Side-chain changes in a minibinder against D-psicose/D-tagatose/L-ribulose 3-epimerase

Target, D-psicose/D-tagatose/L-ribulose 3-epimerase: MKLGIHAYAWCSEWSDATIGLIDRTAGLELDFIEIPLMTLDRFDPAAVKKRLADAGLDAVTSTVLLRGTDITSPDADVRANGIAYLKDCVRATAAMGLTSFSGVVYAEHVKETNDRPTAREWELAAEGLREAAKIGQEYGVLIGLEPVNRYESNLINTCEQALALKRMIGEPNIRLHLDTYHMNIEEKSFYGATKAAGGDLIHYHLCENDRGIPGTGLVDWNSIFKALGELDYRGYAALESFVDTTDNMKTWVWRQLAPDGDTLVREGVAYIRGLMRKYGLQS

Starting binder, 88 residues: MIPTEEQQISQLGYALVAQLEREAKRDPNSLAARALRAVRSPEARKELYALAREAARKVLGSPDPEIVALAYRALKRYMRRWLRRKGR

Computed backbone of the complex, before any changes:
């Protein structure tokens, strides 16, 4: 299993000014950095590729869709904008020399609604992601669907729903991205959801139920790592920390859950590496 | 989590420029085509504001002046930087 860190531990936006975080991540002896694509206009993918190569560091990319890029919108121009955005995320991922792209790529993230999604919205998500997946096949990029909790999406909340959408899309490079913070609300079993993702699992966000230090909360880490061990999981898993960035990123975390971000990262990495040893997941 | 203002501006600017490019290709005499040609001109200010109002209404679902101002900032920022980076 490859262990990494989300750049949101240190920055609110990825840009040419944050490229030095690649060296910081390599200095922590992590396998990779997760690079958010929310600010595509702020960095050069070729420069990122060179810096990753120079540091000997791997990476994955991620994003979320917003109102203006919602591929489930009733407005055909908004859907076309969202599809174009996902295609350019795939191209940027490939231009960085990378193969893993994932996130809330199926609908508007944090959509203001209390309605159930319609069958039409499911169909529109599948249509848009099929187009993005075909570009992914041209560039050798996998696209991971990330289920999120009920407060951040009404479309895909569970691994089972992500697998249902994957089947509707019908493209071989559509995969799964799981997140322990969201699963703590939506899944009945961490083990069961991880096993159900199976060979489709390409990325895992490792975040405590309260976004505190991994191992100090309610997440059943042993059941997750037992399932990952049984799968012989060789994909990506990243810690998420917002301790130093929560004031800028509006993460709904109003309490000090670690003394500082470096403490969360250091102690979280040590805890996760302990689980990796226990379950035979060391790379 | 709620995207930062900068993340919102970045994605909104992407969406608006993508839409402008499609419209300009369909009609070289459109408001979109004129706005793309005149992005650095003081005379383009009225055209950019009119486009920002249209975008606020169609893409963001609101004619609210604060939303129009957000769309206007996004258009100004992206038209100069994005077009230059794409070699257009």

The site consists mainly of target loops and one helix. The binder's N-terminal loop lies against target Y8, F242 and the segment from M249 to W252. Its first helix runs past target E13, M38, D41 and L66, then along the target helix bearing D77, N81, Y85 and D88. All structures and changes in binding described here come from computation, not measurement. Each mutant is compared with the parent sequence, meaning the best design up to that point, and every change is made in the binder.

1. The first mutant combines S10H and R81N. Binder S10, in helix 1, hydrogen-bonds to target D41 and the M38 backbone and rests against T39, while R81, in helix 4, only grazes D41. Predicted affinity decreases, and the parent sequence stays. The mutant cannot be placed reliably on the target. A histidine ring may be too large for the serine's space, although the two changes are not separated.

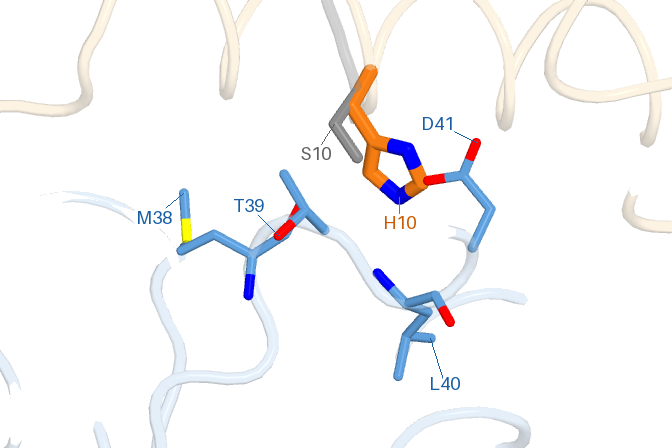
S10H near target M38, T39, L40 and D41, with the old side chain gray, the new one orange and target residues blue. The close-ups each come from a single predicted structure, whose polar contacts are dashed; some don't hold up in repeat predictions, and the text doesn't count them.

2. Q7A and I67F are made together. Binder Q7 hydrogen-bonds to target Y8 and the S12 backbone and packs against M38; I67, in helix 4, has no lasting contact. The pair is predicted to improve binding and enters the parent sequence. A7 only brushes target E13, M38 and T39, F67 makes no regular contact, and binder Q11 gains packing against T69. A smaller residue at 7 may let the helix settle better, but either change could be responsible.

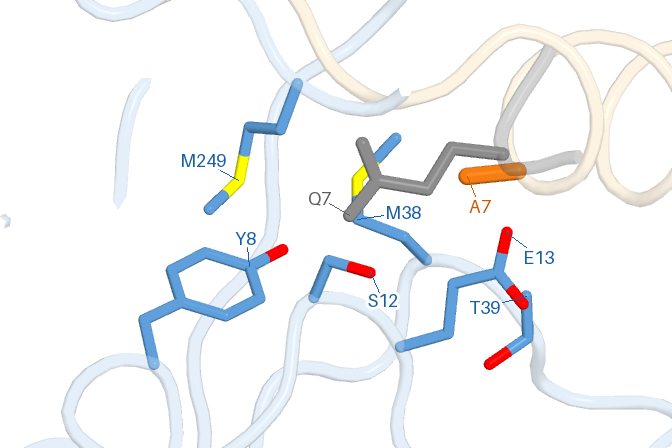
Q7A among target Y8, S12, E13, M38 and T39.

3. This mutant carries T4I and A7V. Binder T4, in the N-terminal loop, hydrogen-bonds to target E13 and touches S12, N248 and M249; A7 lies lightly against E13, M38 and T39. The result is a large predicted loss, and both changes are dropped. No dependable complex emerges. Isoleucine lacks the hydroxyl that can bond to E13, and valine adds branched bulk, so both are plausible causes.

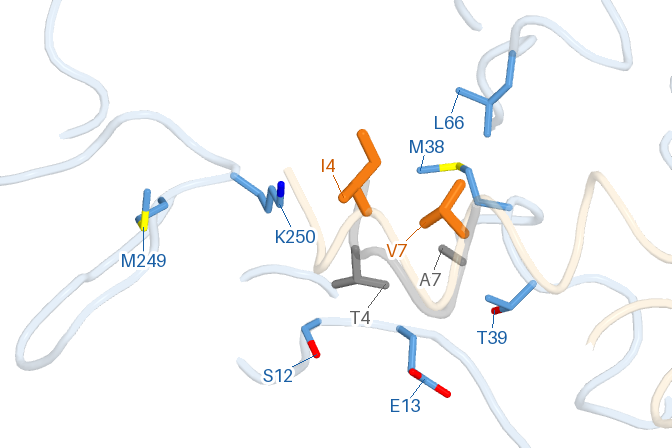
T4I and A7V near target S12, E13, M38, T39 and M249.

4. Q11E and Y14F both alter helix 1. Binder Q11 hydrogen-bonds to target T69, Y85 and the backbone of V64 and L66. Y14 packs against target A84, Y85 and D88 and hydrogen-bonds to D88. Predicted affinity decreases sharply, so the parent sequence stands. The binding position becomes uncertain. Each change removes a hydrogen-bond donor, the amide NH2 or the phenolic hydroxyl, which probably matters despite the nearly unchanged shapes.

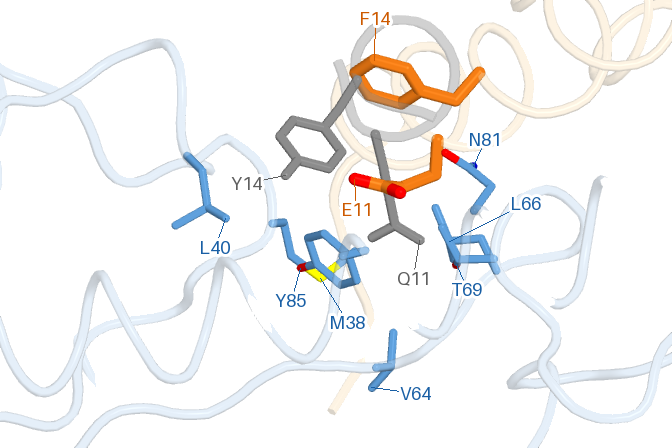
Q11E and Y14F with target V64, L66, T69 and Y85.

5. T4S removes a methyl group from the threonine that bonds to target E13 and touches S12, N248 and M249. Predicted affinity increases, and S4 is carried forward. Serine keeps the E13 bond and N248 packing, while binder Q11 gains contact with target M38. The hydroxyl appears to be the useful part, and the methyl may hinder the fit.

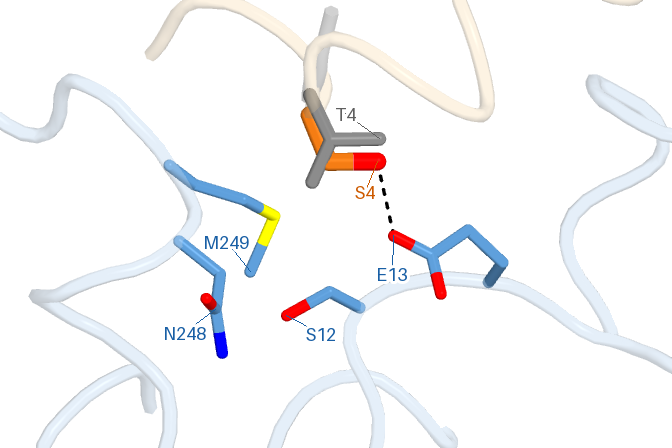
T4S beside target S12, E13, N248 and M249.

6. R85V replaces a helix 4 arginine that has no persistent target contact. Predicted binding is essentially unchanged, and R85 is retained. Valine also stays clear of the target, suggesting that this position contributes little.

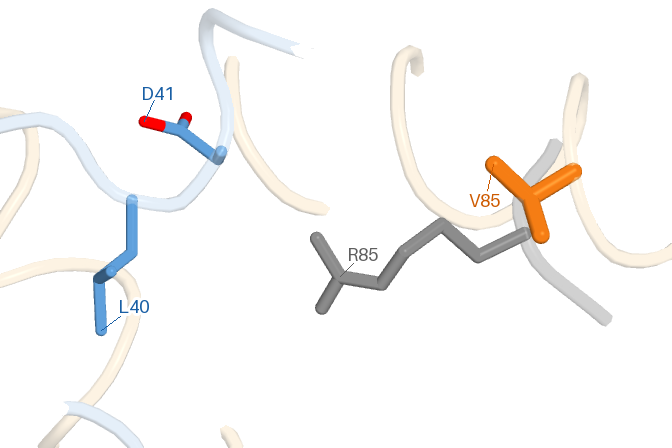
R85V with target L40 and D41.

7. A7S adds a hydroxyl to the alanine, which now packs against target M38. The change is predicted to be neutral, and the parent sequence keeps A7. Serine packs against M38 in the same way, so there seems to be room for a hydroxyl but no benefit from it.

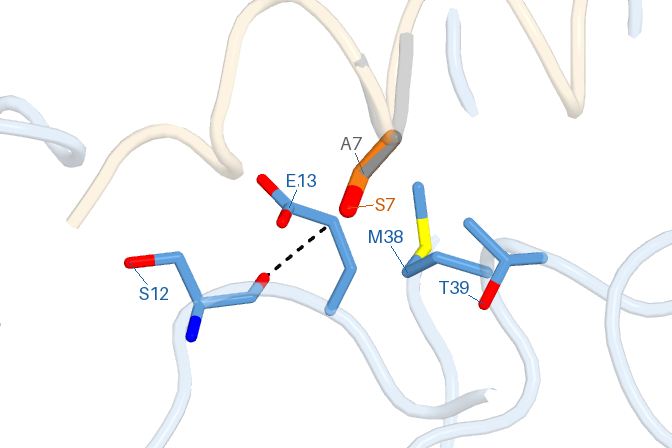
A7S near target S12, E13, M38 and T39.

8. E5T is paired with Q19W, both in helix 1. Binder E5 scarcely reaches target N248, whereas Q19 lies against D77 and hydrogen-bonds to N81. The mutant is predicted to impair binding severely and is set aside. Its placement is unresolved. Putting a large ring in place of a bonded amide is the likelier cause, though E5T may contribute.

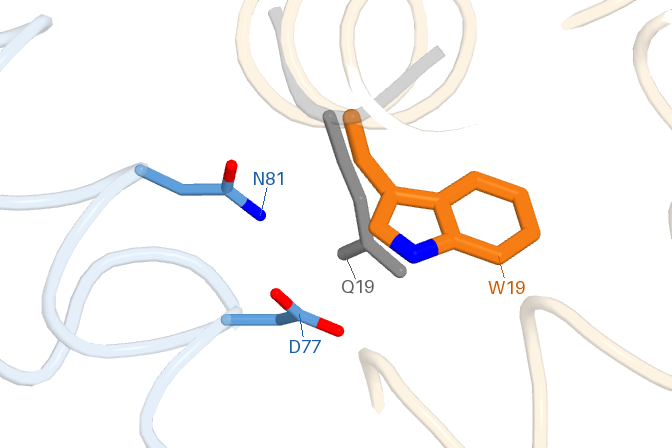
Q19W beside target D77 and N81.

9. The next mutant contains Q8A and A15E. Binder Q8 packs against target L66, and A15 sits against N81, bonding to it through the backbone. Predicted affinity decreases greatly, and neither change is kept. The model yields no trustworthy arrangement. Glutamate may crowd a closely packed spot, or the shortened residue 8 may lose useful packing.

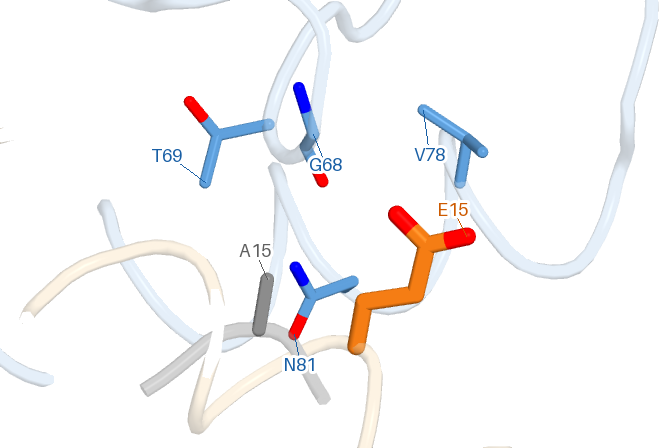
A15E near target G68, T69, V78 and N81.

10. S4N puts an amide in place of the serine that bonds to target E13 and touches N248. A predicted loss follows, and serine stays. N4 hydrogen-bonds to both S12 and E13 but leaves N248, and binder R77 gains a salt bridge to target D41. Added polar contacts do not ensure a predicted gain; the larger side chain may fit this loop less well.

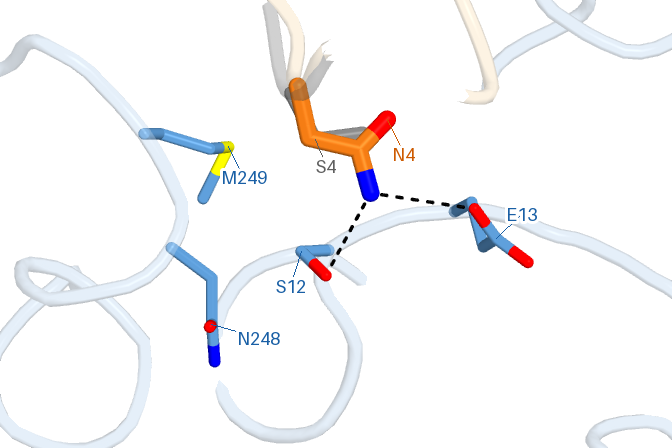
S4N among target S12, E13, N248 and M249.

11. R22K preserves the positive charge of a helix 1 arginine. R22 forms a salt bridge with target D77, hydrogen-bonds to its backbone and to N81, and packs against A80. The predicted loss is large, so arginine remains. The lysine mutant has no well-defined docking position. Charge alone seems insufficient, perhaps because the flat guanidinium group can bond in several directions at once.

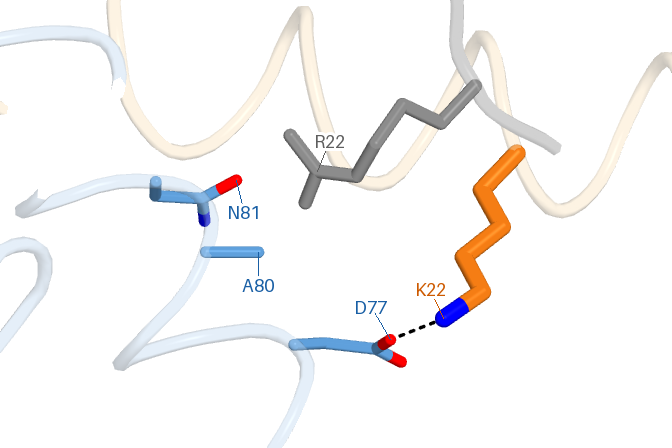
R22K with target D77, A80 and N81.

12. R81E reverses the charge of a binder residue that now touches target D41 and bonds to its backbone. Predicted affinity holds about level, and the parent sequence is unaltered. E81 makes only glancing contact with D41, while binder R85 moves against it. The R81 contact therefore looks dispensable, which points toward S10H as the cause of the predicted loss in mutant 1.

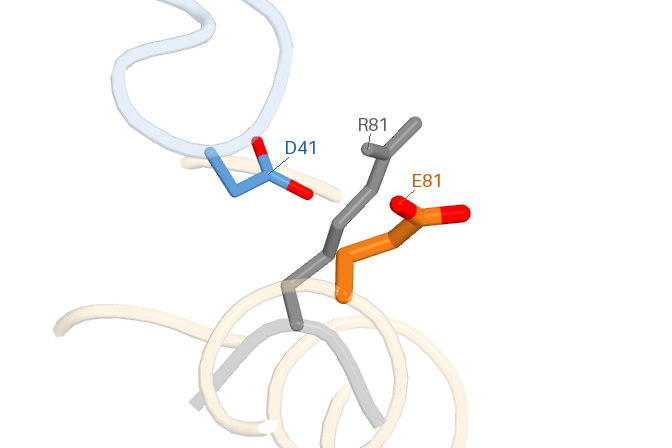
R81E beside target D41.

13. S4T and A7T introduce threonine where binder S4 meets target E13 and N248 and where A7 meets M38. The pair is predicted to impair binding strongly and is discarded. T4 keeps the E13 bond and adds M249 packing; T7 bonds to E13 and touches M38 and T39, but binder Q11 loses its packing on M38. Mutant 5 already favors serine at 4, and branching at 7 may displace the helix further, consistent with mutant 3.

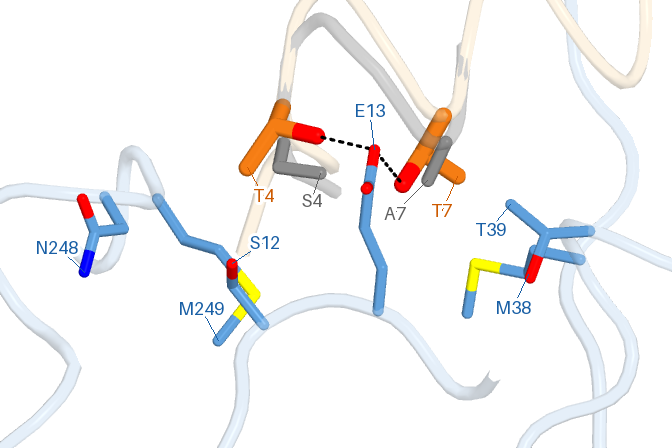
S4T and A7T near target S12, E13, M38, T39 and M249.

14. S41D changes a binder loop serine that makes no sustained contact with the target. Predicted affinity increases greatly, and the mutant becomes the parent sequence. The new aspartate also lies away from the interface. Elsewhere, binder E6 and S10 gain hydrogen bonds to target R42, and Q11 gains a backbone bond to M38, while Y14 leaves A84 and A15 loses its bond to N81. The effect is presumably indirect, and the contacts do not reveal how it arises.

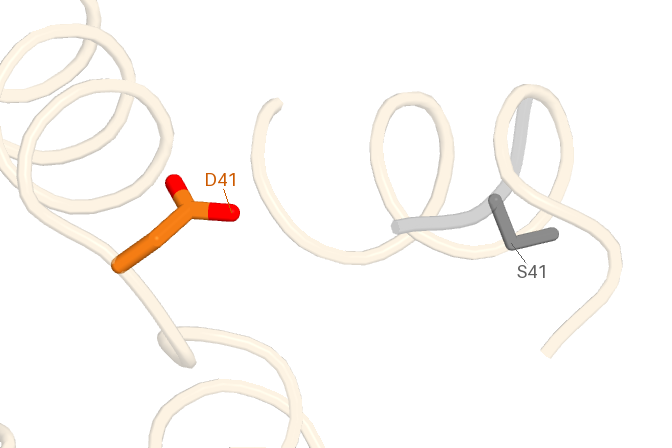
S41D, with the old binder laid onto the new pose and no target residue near enough to draw.

15. M1F alters the terminal methionine, which packs against target Y8, F242, M249 and T251 and bonds through its backbone to H109 and E152. There is no appreciable predicted difference, and M1 is kept. Phenylalanine reproduces all these contacts, suggesting that the pocket accepts either large hydrophobic side chain.

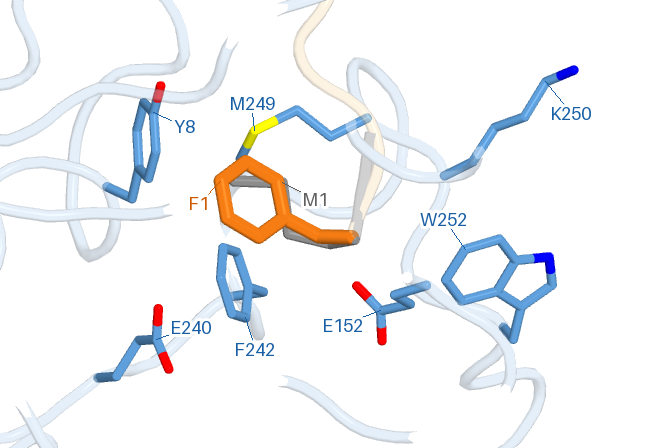
M1F among target Y8, E152, F242, M249 and W252.

16. E6W replaces a helix 1 glutamate that touches target E13 and makes a salt bridge and a backbone hydrogen bond with R42. Predicted affinity decreases steeply, and E6 stays. Tryptophan packs against E13 and R42 without either polar interaction, and more distant contacts disappear, including the bond from binder S62 to target R67. Bulk apparently cannot replace the charge pairing and may shift the binder.

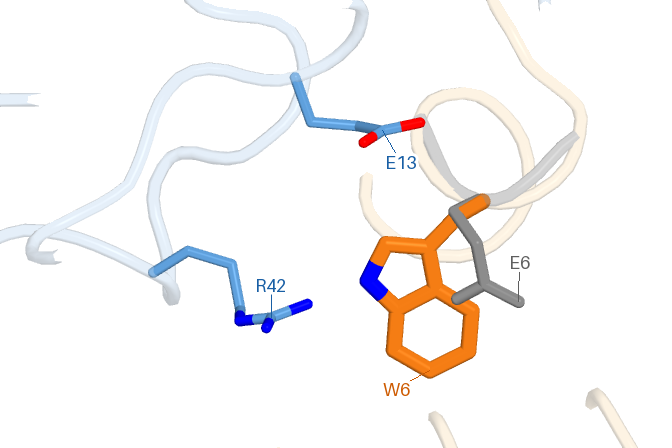
E6W beside target E13 and R42.

17. R22H shortens the arginine, which in this parent sequence packs against target A80 and N81 and hydrogen-bonds to N81 and the A80 backbone. The change is predicted to impair binding and is not adopted. H22 holds no stable target contact. Taken with R22K, this suggests that the position needs both arginine's reach and its hydrogen-bonding geometry.

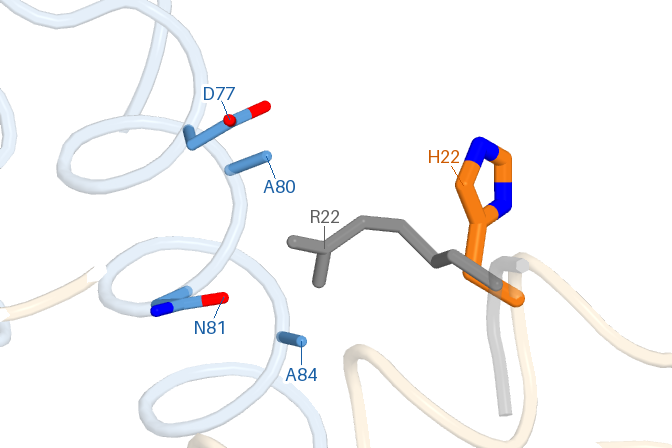
R22H near target D77, A80, N81 and A84.

The best design is mutant 14, which carries T4S, Q7A, S41D and I67F. It shows a large predicted gain over the starting binder, and its interface is modelled with confidence.

Final binder: MIPSEEAQISQLGYALVAQLEREAKRDPNSLAARALRAVRDPEARKELYALAREAARKVLGSPDPEFVALAYRALKRYMRRWLRRKGR

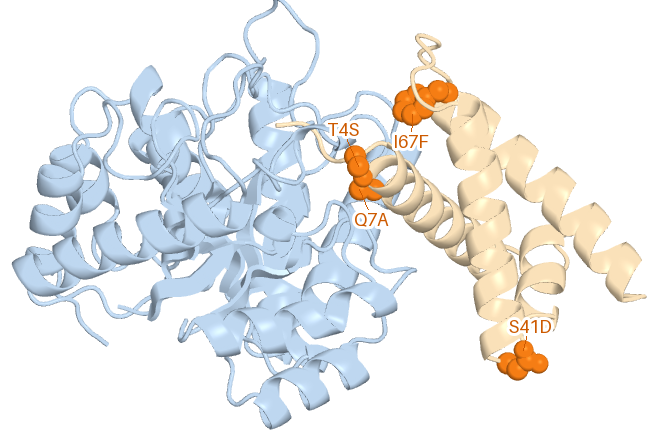
The final complex, with the target pale blue, the binder pale orange and side chains that differ from the start as orange spheres.

Against this target, the predictions favor methionine or phenylalanine at binder position 1, in the pocket formed by target Y8, F242 and M249. They favor serine at 4, bonded to target E13, and alanine or serine at 7, against M38. Glutamate at 6 pairs with target R42, and arginine at 22 engages A80 and N81. Binder S10, Q11, Y14, A15 and Q19 line the rest of helix 1 and appear worth preserving, although each is changed only alongside another residue. Away from the interface, aspartate is strongly favored over serine at binder position 41, while 81 and 85 tolerate substitution. The predictions disfavor larger or branched side chains at 4 and 7, loss of the negative charge at 6, and lysine or histidine at 22. More tentatively, they argue against added bulk at 10, 15 and 19 and against removing the hydrogen-bond donors at 11 and 14.